Fitting a helical minibinder to a DUF2141 protein

A surface made largely of loops poses two chemical demands at once. Its exposed nonpolar side chains can be buried, but the backbone groups between them need hydrogen-bond partners when water is displaced. The site considered here, on a DUF2141 domain-containing protein from Cytophagales, was such a surface, and variants of a 67-residue minibinder were ranked against it. All structures and binding effects described were computed, and experiments would be needed to confirm them.

Target sequence: MKTILLLLALSYMYPSVGQSPVNFTVYVKQFAHQEGKLRVALFNSEGKYLKEACREMGAEIDNLEVVSVTFEGLPSGEYAISIYHDENGNGQLDANFMGIPTEDYAFSNNAPSRFGPASYSDARIEVSTNNNTHTINLN

Starting binder sequence: NIMAEIIREEKEKLKEKFIKEKEEIKKEYKESGYGFLAVYAKVYEGFKERKKAWEELEKLLEKAENQ

Modelled complex:
């Protein structure tokens, strides 16, 4: 009894020993210009996709060819990524009166988004120690 | 042309309606952090109907202006 409780307590104090977080880098290409910021959001479930990001980062656009962001300490697993070029820095994806985005955006796998946001199934990727980068082109 | 003026006023009312609907969705999603694509996804649900309504008014205006 007491030995079992001690082992359970130790297990509770050291969850998931032997599992290392991944430093996951997203490379973004095809910026039209350098004004504003890059915004990147990660989603770790279909139910929260495009509603509640598990991680998010912004970056200055200091290079038209490529900008990168690195998510440190990311658990291995399934993710989807959305990005946009926040041209005026207001933290929102600007849209016209019809509701169509007027700023460049894209999704992981360069998933199709011509007729609305890319689906989770098209955008999902696996992040692991052997798959720790992803490249997305803005449209 | 009185008909064209009526149609232009209806287009402005429809545009104001679209803007108000978008702003209501944005307000609901404002506090979700990166809810901006959720806003777009929600707004997109009604896009086909909005486009059809707008294009019908554009056609009526064109006809009225050519009379």
């Amino acid at each position: 009894m007491k030995t079992i409780l001690l082992l359970l307590a130790l297990s509770y104090m050291y969850p998931s020993v032997g599992q290392s977080p991944v430093n996951f880098t997203v490379y973004v290409k095809q910026f039209a210009h350098q004004e504003g910021k890059l915004r990147v959001a990660l989603f770790n479930s279909e139910g929260k996709y495009l509603k509640e990001a598990c991680r998010e980062m912004g970056a200055e656009i200091d290079n038209l060819e490529v900008v990168s962001v690195t998510f440190e300490g990311l658990p291995s697993g399934e993710y989807a990524i959305s990005i946009y070029h926040d041209e005026n820095g207001n933290g929102q994806l600007d849209a016209n009166f019809m509701g169509i985005p007027t700023e460049d955006y894209a999704f992981s796998n360069n998933a199709p988004s011509r007729f609305g946001p890319a689906s989770y199934s098209d955008a999902r990727i696996e992040v692991s120690t052997n798959n720790n980068t992803h490249t997305i082109n803005l449209n | 042309n009185i008909m064209a003026e009526i149609i232009r006023e209806e287009k402005e009312k429809l545009k104001e309606k679209f803007i108000k609907e978008k702003e209501e969705i944005k307000k609901e999603y404002k506090e979700s952090g990166y809810g901006f694509l959720a806003v777009y996804a929600k707004v997109y649900e009604g896009f086909k109907e909005r486009k059809k309504a707008w294009e019908e008014l554009e056609k009526l205006l064109e006809k009225a202006e050519n009379q």

In the starting model, the binder's first helix laid K15, F18 and I19 against target F97. A short loop led to the second helix, where F36 and L37 met a patch formed by target L50, S82, Y84, L93 and F107. Further along, binder Y40 and Y44 lay against the target loop from F115 to P117, and binder F47, R50 and W54 against the loop from F97 to I100. Each trial altered the best design so far, called the parent sequence, and was compared with it.

Trial 1, G35->L/Y44->Q, was predicted to weaken binding. In the parent sequence, loop residue G35 had grazed target K51, while Y44 rested against target F115 and G116 and hydrogen-bonded to the F115 backbone. The variant could not be placed reliably on the target, so no new contacts were available to show which mutation was responsible.

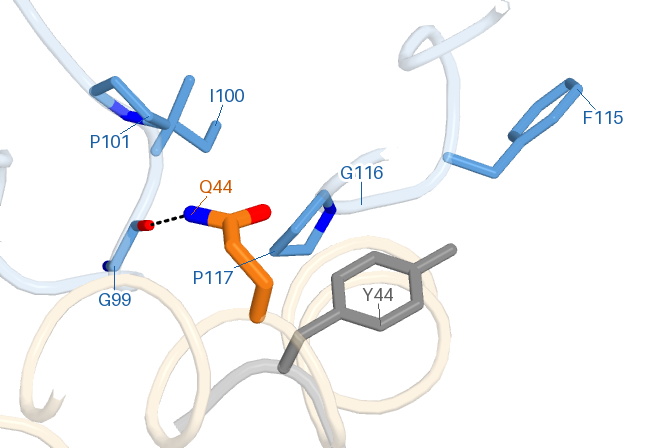
Binder Y44->Q is shown near target F115, G116 and P117, with the old side chain gray, the new one orange and the target's residues blue. The close-ups each come from a single predicted structure, whose polar contacts are dashed; the text goes by what most predictions agree on, which may be fewer bonds.

Trial 2, Y34->R/Y44->F, left the expected affinity about the same. In the binder's loop, arginine lost the tyrosine's contact with target E56 and found no lasting partner. F44, lacking a hydroxyl, gave up the hydrogen bond to target F115 and lay against P117 instead, while binder Y40 parted from target Y105. New contacts of binder F36 with target R39 and binder A41 with target L50 may have compensated. Neither mutation was kept.

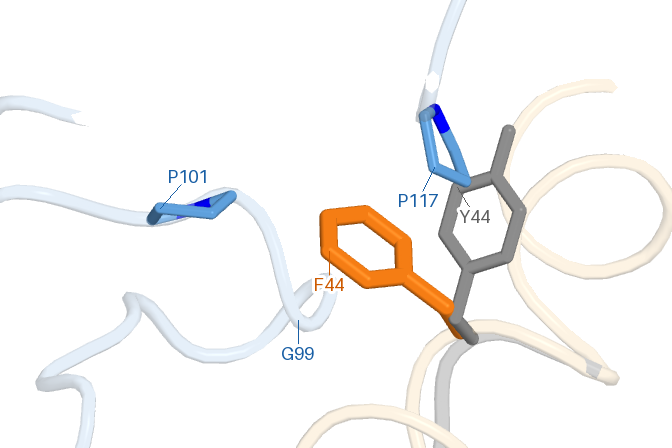
Binder Y44->F is shown with target G99, P101 and P117, the old binder superimposed on the new pose.

In trial 3, Y34->F made no appreciable difference to predicted binding. The ring moved from target E56 to E52, and its backbone formed a hydrogen bond to E56. The hydroxyl at this loop position therefore seemed dispensable, but removing it offered no advantage, and the parent sequence stood.

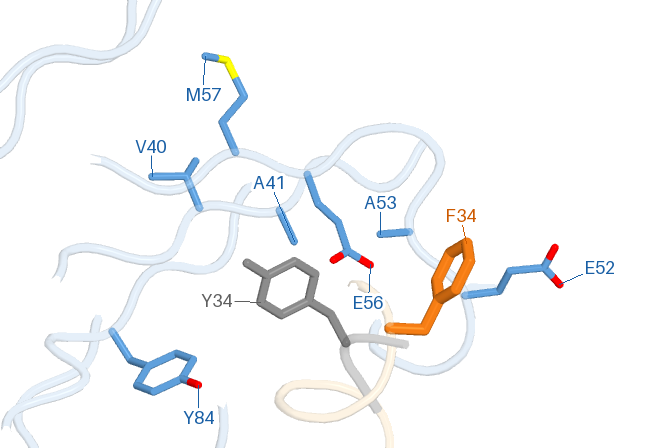
Binder Y34->F is shown beside target E52, A53 and E56.

Trial 4, F36->P, was predicted to stabilize the complex greatly. Phenylalanine had lain against target Y84 and L93, whereas proline touched Y84 and Q92, and neighboring binder L37 took over the contact with L93. The binder's loop also engaged more closely, with Y34 meeting target E52 and G35 forming a backbone-to-backbone hydrogen bond with target K51. Proline restricts backbone rotation and is well tolerated at the start of a helix, so it may have held this junction in a suitable shape while making room for the leucine. P36 entered the parent sequence.

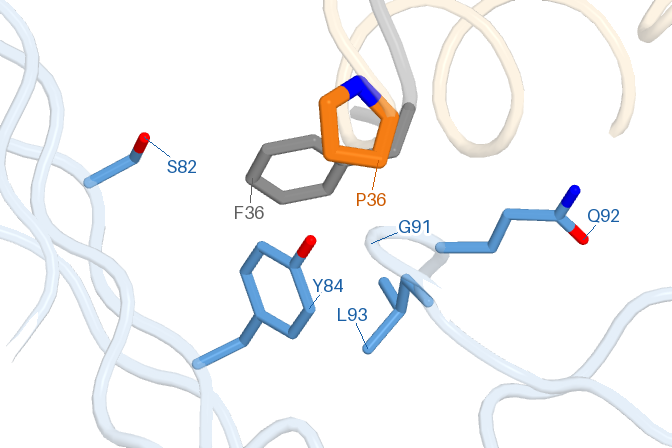
Binder F36->P is shown with target Y84, Q92 and L93.

With P36->S/Y40->I in trial 5, the design was far less likely to bind, by the model, and the pair was discarded. It removed both the proline beside target Y84 and Q92 and an aromatic ring that had spanned target L93, P101, Y105, G116 and P117. No dependable bound structure emerged. A more flexible helix start or a poorly filled hollow at position 40 could each have contributed.

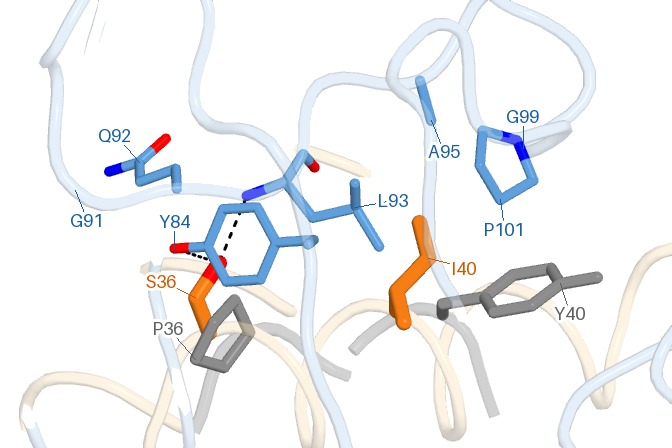
Binder P36->S/Y40->I is shown among target Y84, Q92, L93 and P101.

Trial 6, A41->M/F47->Y, was expected to reduce affinity sharply. In the second helix, A41 had only brushed target L50 and P117, and F47 had nestled against target M98 and I100. Methionine may have crowded the first site, or tyrosine may have brought a hydroxyl into the nonpolar second site, but the variant's placement was too uncertain to tell. The parent sequence was retained.

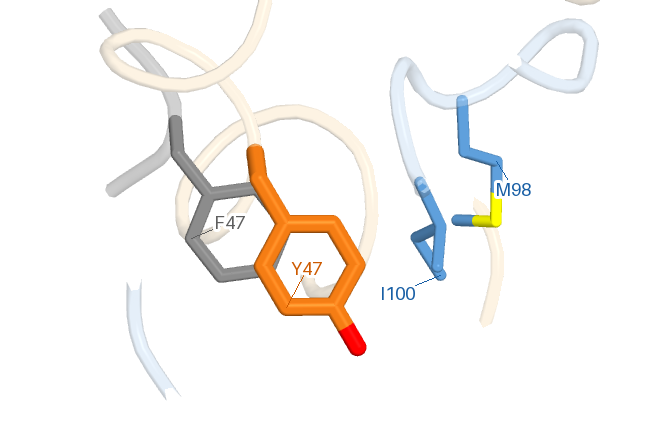
Binder F47->Y is shown next to target M98 and I100.

Trial 7, K22->R/F47->L, was predicted to strengthen binding. In the first helix, K22 had hydrogen-bonded to the backbone of target A95 and N96, whereas arginine only skimmed A95 and G99. Leucine preserved the contacts with target M98 and I100, while binder V43 gained contact with target G99 and binder W54 with M98. The smaller residue at 47 perhaps let the helix settle closer, although the effects of the two mutations could not be separated. Both were carried forward.

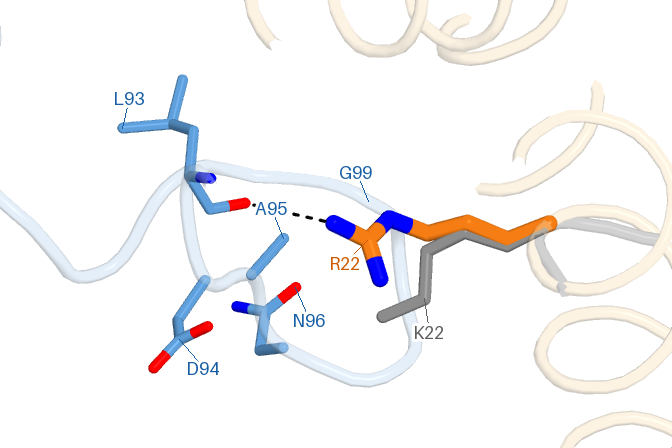
Binder K22->R is shown near target L93, A95, N96 and G99.

In trial 8, R22->A/Y44->R was predicted to destabilize the complex severely. Alanine made no persistent contact with the target. R44 kept the hydrogen bond to the backbone of target F115, but no longer covered G116 and P117 as tyrosine had. Elsewhere, the hydrogen bonds from binder K26 to target Q92 and from binder G35 to target K51 disappeared, with G35 switching to L50. These distant changes suggested that the whole binder had shifted, and the pair was not kept.

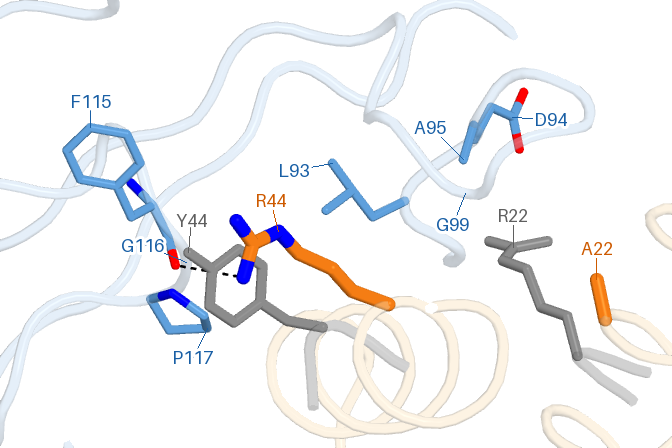
Binder R22->A/Y44->R is shown with target A95, G99, F115, G116 and P117.

Trial 9 introduced Y44->E/R50->M, and the expected affinity fell steeply. Glutamate hydrogen-bonded to the backbone of target G116 but lacked the ring's broad contact with that loop. Binder R50 had lain along target M98 and donated a hydrogen bond to its backbone, which a methionine side chain cannot do, and M50 made no stable contact. The bonds to target Q92 and K51 were again lost. Either mutation could have been costly, and the parent sequence stayed unchanged.

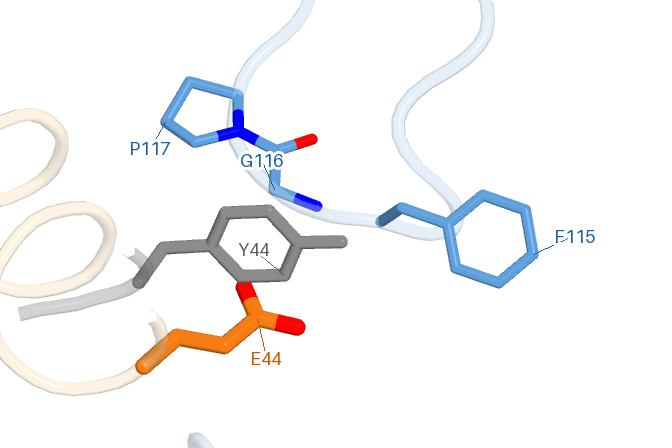
Binder Y44->E is shown beside target F115, G116 and P117.

In trial 10, Y34->G/Y40->I was predicted to weaken binding markedly and was rejected. Glycine surrendered most of the tyrosine's contact with target K51 and E52. I40 still reached target L93, P101 and P117, but lost G116 and Y105, including a hydrogen bond to the latter. Binder L37 also came away from target L50 and L93. Together with trial 5, this suggested that a short, branched side chain could not replace the ring at 40, though neither trial changed that position alone.

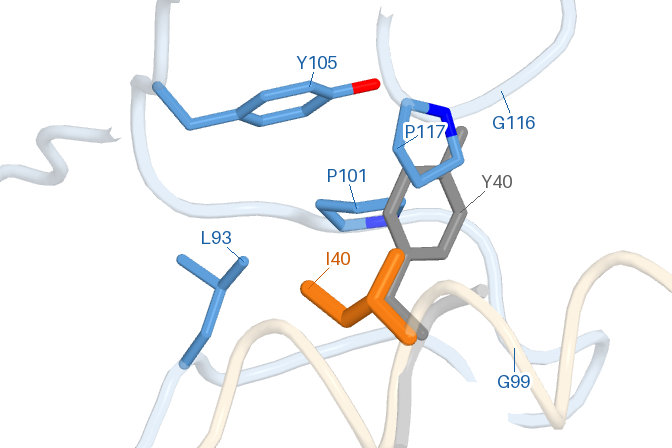
Binder Y40->I is shown among target L93, P101, Y105, G116 and P117.

Trial 11, Y40->F/Y44->S, was expected to enhance affinity, and both mutations joined the parent sequence. Phenylalanine kept the tyrosine's contacts with target L93, P101, Y105, G116 and P117, losing only the hydrogen bond to Y105. Serine gave up the bond to target F115 and scarcely reached that loop, while binder A41 closed against target P117 and binder L47 left target M98. The ring at 40 thus appeared to matter more than its hydroxyl, and a large residue at 44 was not required. The contacts did not clearly explain the gain itself.

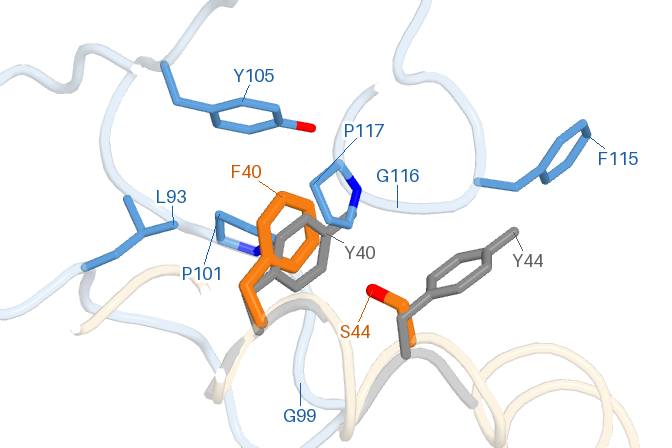
Binder Y40->F/Y44->S is shown with target P101, Y105, F115, G116 and P117.

The trial 12 variant, Y34->F/A38->L, was much less likely to bind, by the model. F34 left target E52 and only grazed K51. L38, early in the second helix, kept its backbone hydrogen bond with target L50 and added side-chain contact there. However, binder G35 lost its bond to target K51, and binder L37 lost target Y84 and L93. Because Y34->F had been neutral in an earlier parent sequence, extra bulk at 38 was the likelier cause. Neither mutation was retained.

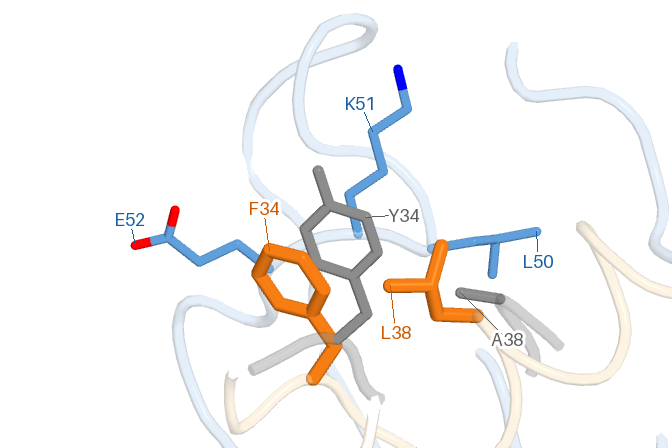
Binder Y34->F/A38->L is shown next to target L50, K51 and E52.

Trial 13, the single mutation R22->W, was predicted to destabilize the complex substantially. In the current parent sequence, R22 hydrogen-bonded to the backbone of target L93. Tryptophan instead leaned on target A95 and G99, and the backbone bond between binder A38 and target L50 was lost. This stretch of exposed target backbone seemed better served by a long, flexible hydrogen-bond donor than by a rigid ring, and arginine remained.

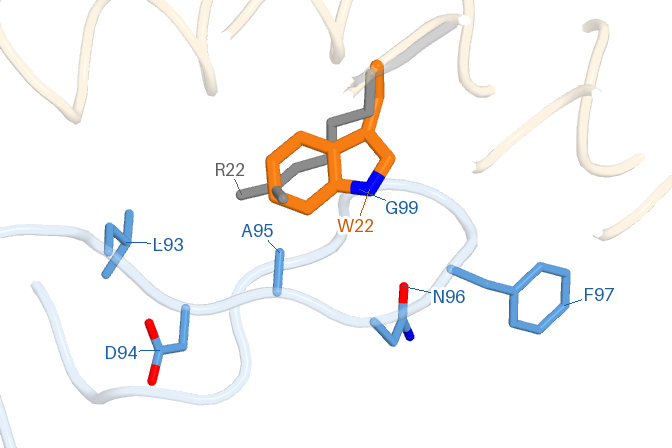
Binder R22->W is shown near target L93, A95 and G99.

For Y34->D/A41->I in trial 14, a large reduction in affinity was expected. Aspartate kept only a glancing contact with target K51 and may have been repelled by E52. Isoleucine met target L50 in place of the alanine's partner, P117. Binder L37 withdrew from target Y84 and F107, and binder R22 moved its hydrogen bond from target L93 to N96. As in trial 6, a larger residue at 41 may have wedged the helix outward, but its effect was not isolated. The pair was dropped.

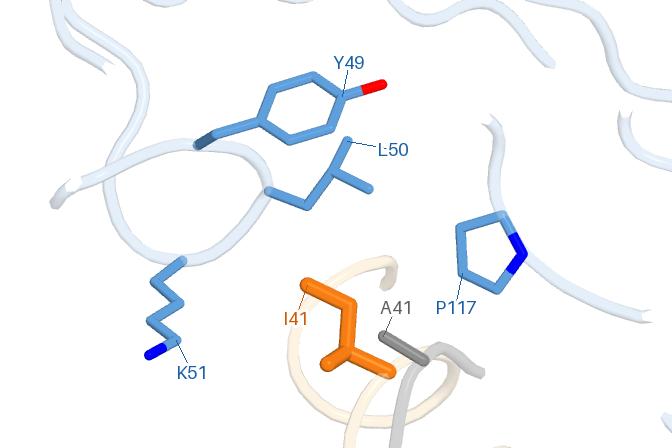
Binder A41->I is shown with target L50, K51 and P117.

Trial 15, R22->P/Y34->F, was predicted to weaken binding greatly, leaving the parent sequence in place. Proline lost the hydrogen bond to target L93 and merely brushed F97, while F34 retained target K51 but not E52. The bonds from binder A38 to target L50 and from binder R50 to target M98 also vanished. Unlike position 36, position 22 lay within a helix, where proline's lack of an amide hydrogen probably disturbed the fold.

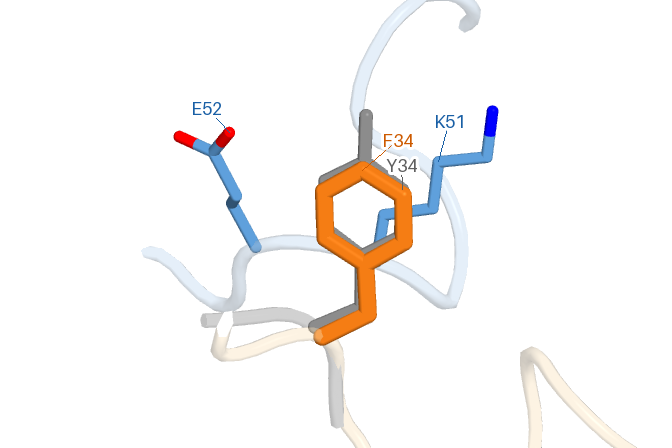
Binder Y34->F is shown beside target K51 and E52.

In trial 16, V43->Q/K51->Y made the design less likely to bind, by the model. In the second helix, valine had fitted against target G99, whereas the polar glutamine made only faint contact with M98 and G99. Binder Y51 engaged target M98 more fully than lysine had, but binder R22 lost its bond to target L93 and binder A41 left target P117. The added contacts apparently did not repay these losses, and neither mutation was kept.

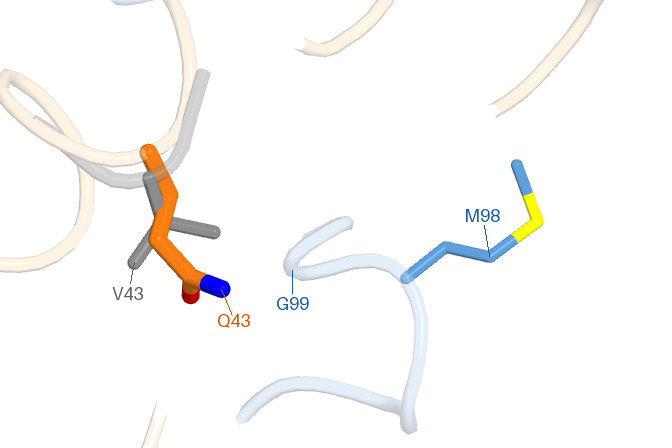
Binder V43->Q is shown next to target M98 and G99.

The best design overall came from trial 11 and carried K22->R/F36->P/Y40->F/Y44->S/F47->L. Its interface was modelled with confidence, and it was predicted to bind far more strongly than the starting design.

Final binder sequence: NIMAEIIREEKEKLKEKFIKEREEIKKEYKESGYGPLAVFAKVSEGLKERKKAWEELEKLLEKAENQ

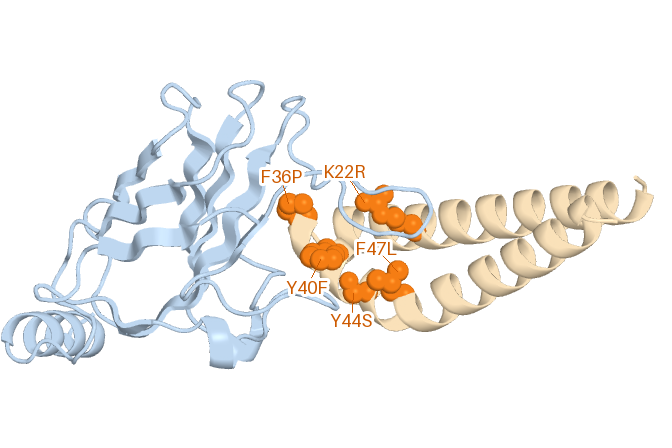
The whole final complex is shown with the target pale blue, the binder pale orange and the side chains that differ from the start as orange spheres.

The predictions favored a nonpolar center edged by hydrogen bonds to the target's backbone. Binder P36, the only mutation to give a gain on its own, began the second helix against target Y84 and Q92. Beside it, leucine at 37 covered target L50, Y84, L93 and F107, and an aromatic ring at 40 spanned L93, P101, Y105, G116 and P117. Binder K15, F18, I19, V43, L47 and W54 enclosed the target loop from F97 to I100. At the edges, arginines at 22 and 50 bonded to the backbone of target L93 and M98, while the backbones of binder G35 and A38 paired with target K51 and L50. Positions 34 and 44 tolerated some variation.

The predictions disfavored tryptophan at binder position 22. On the less certain evidence of paired mutations, they also argued against alanine or proline there, isoleucine at 40, a charge at 44, glutamine at 43, loss of the donor at 50, and bulky replacements for the small residues at 35, 38 and 41.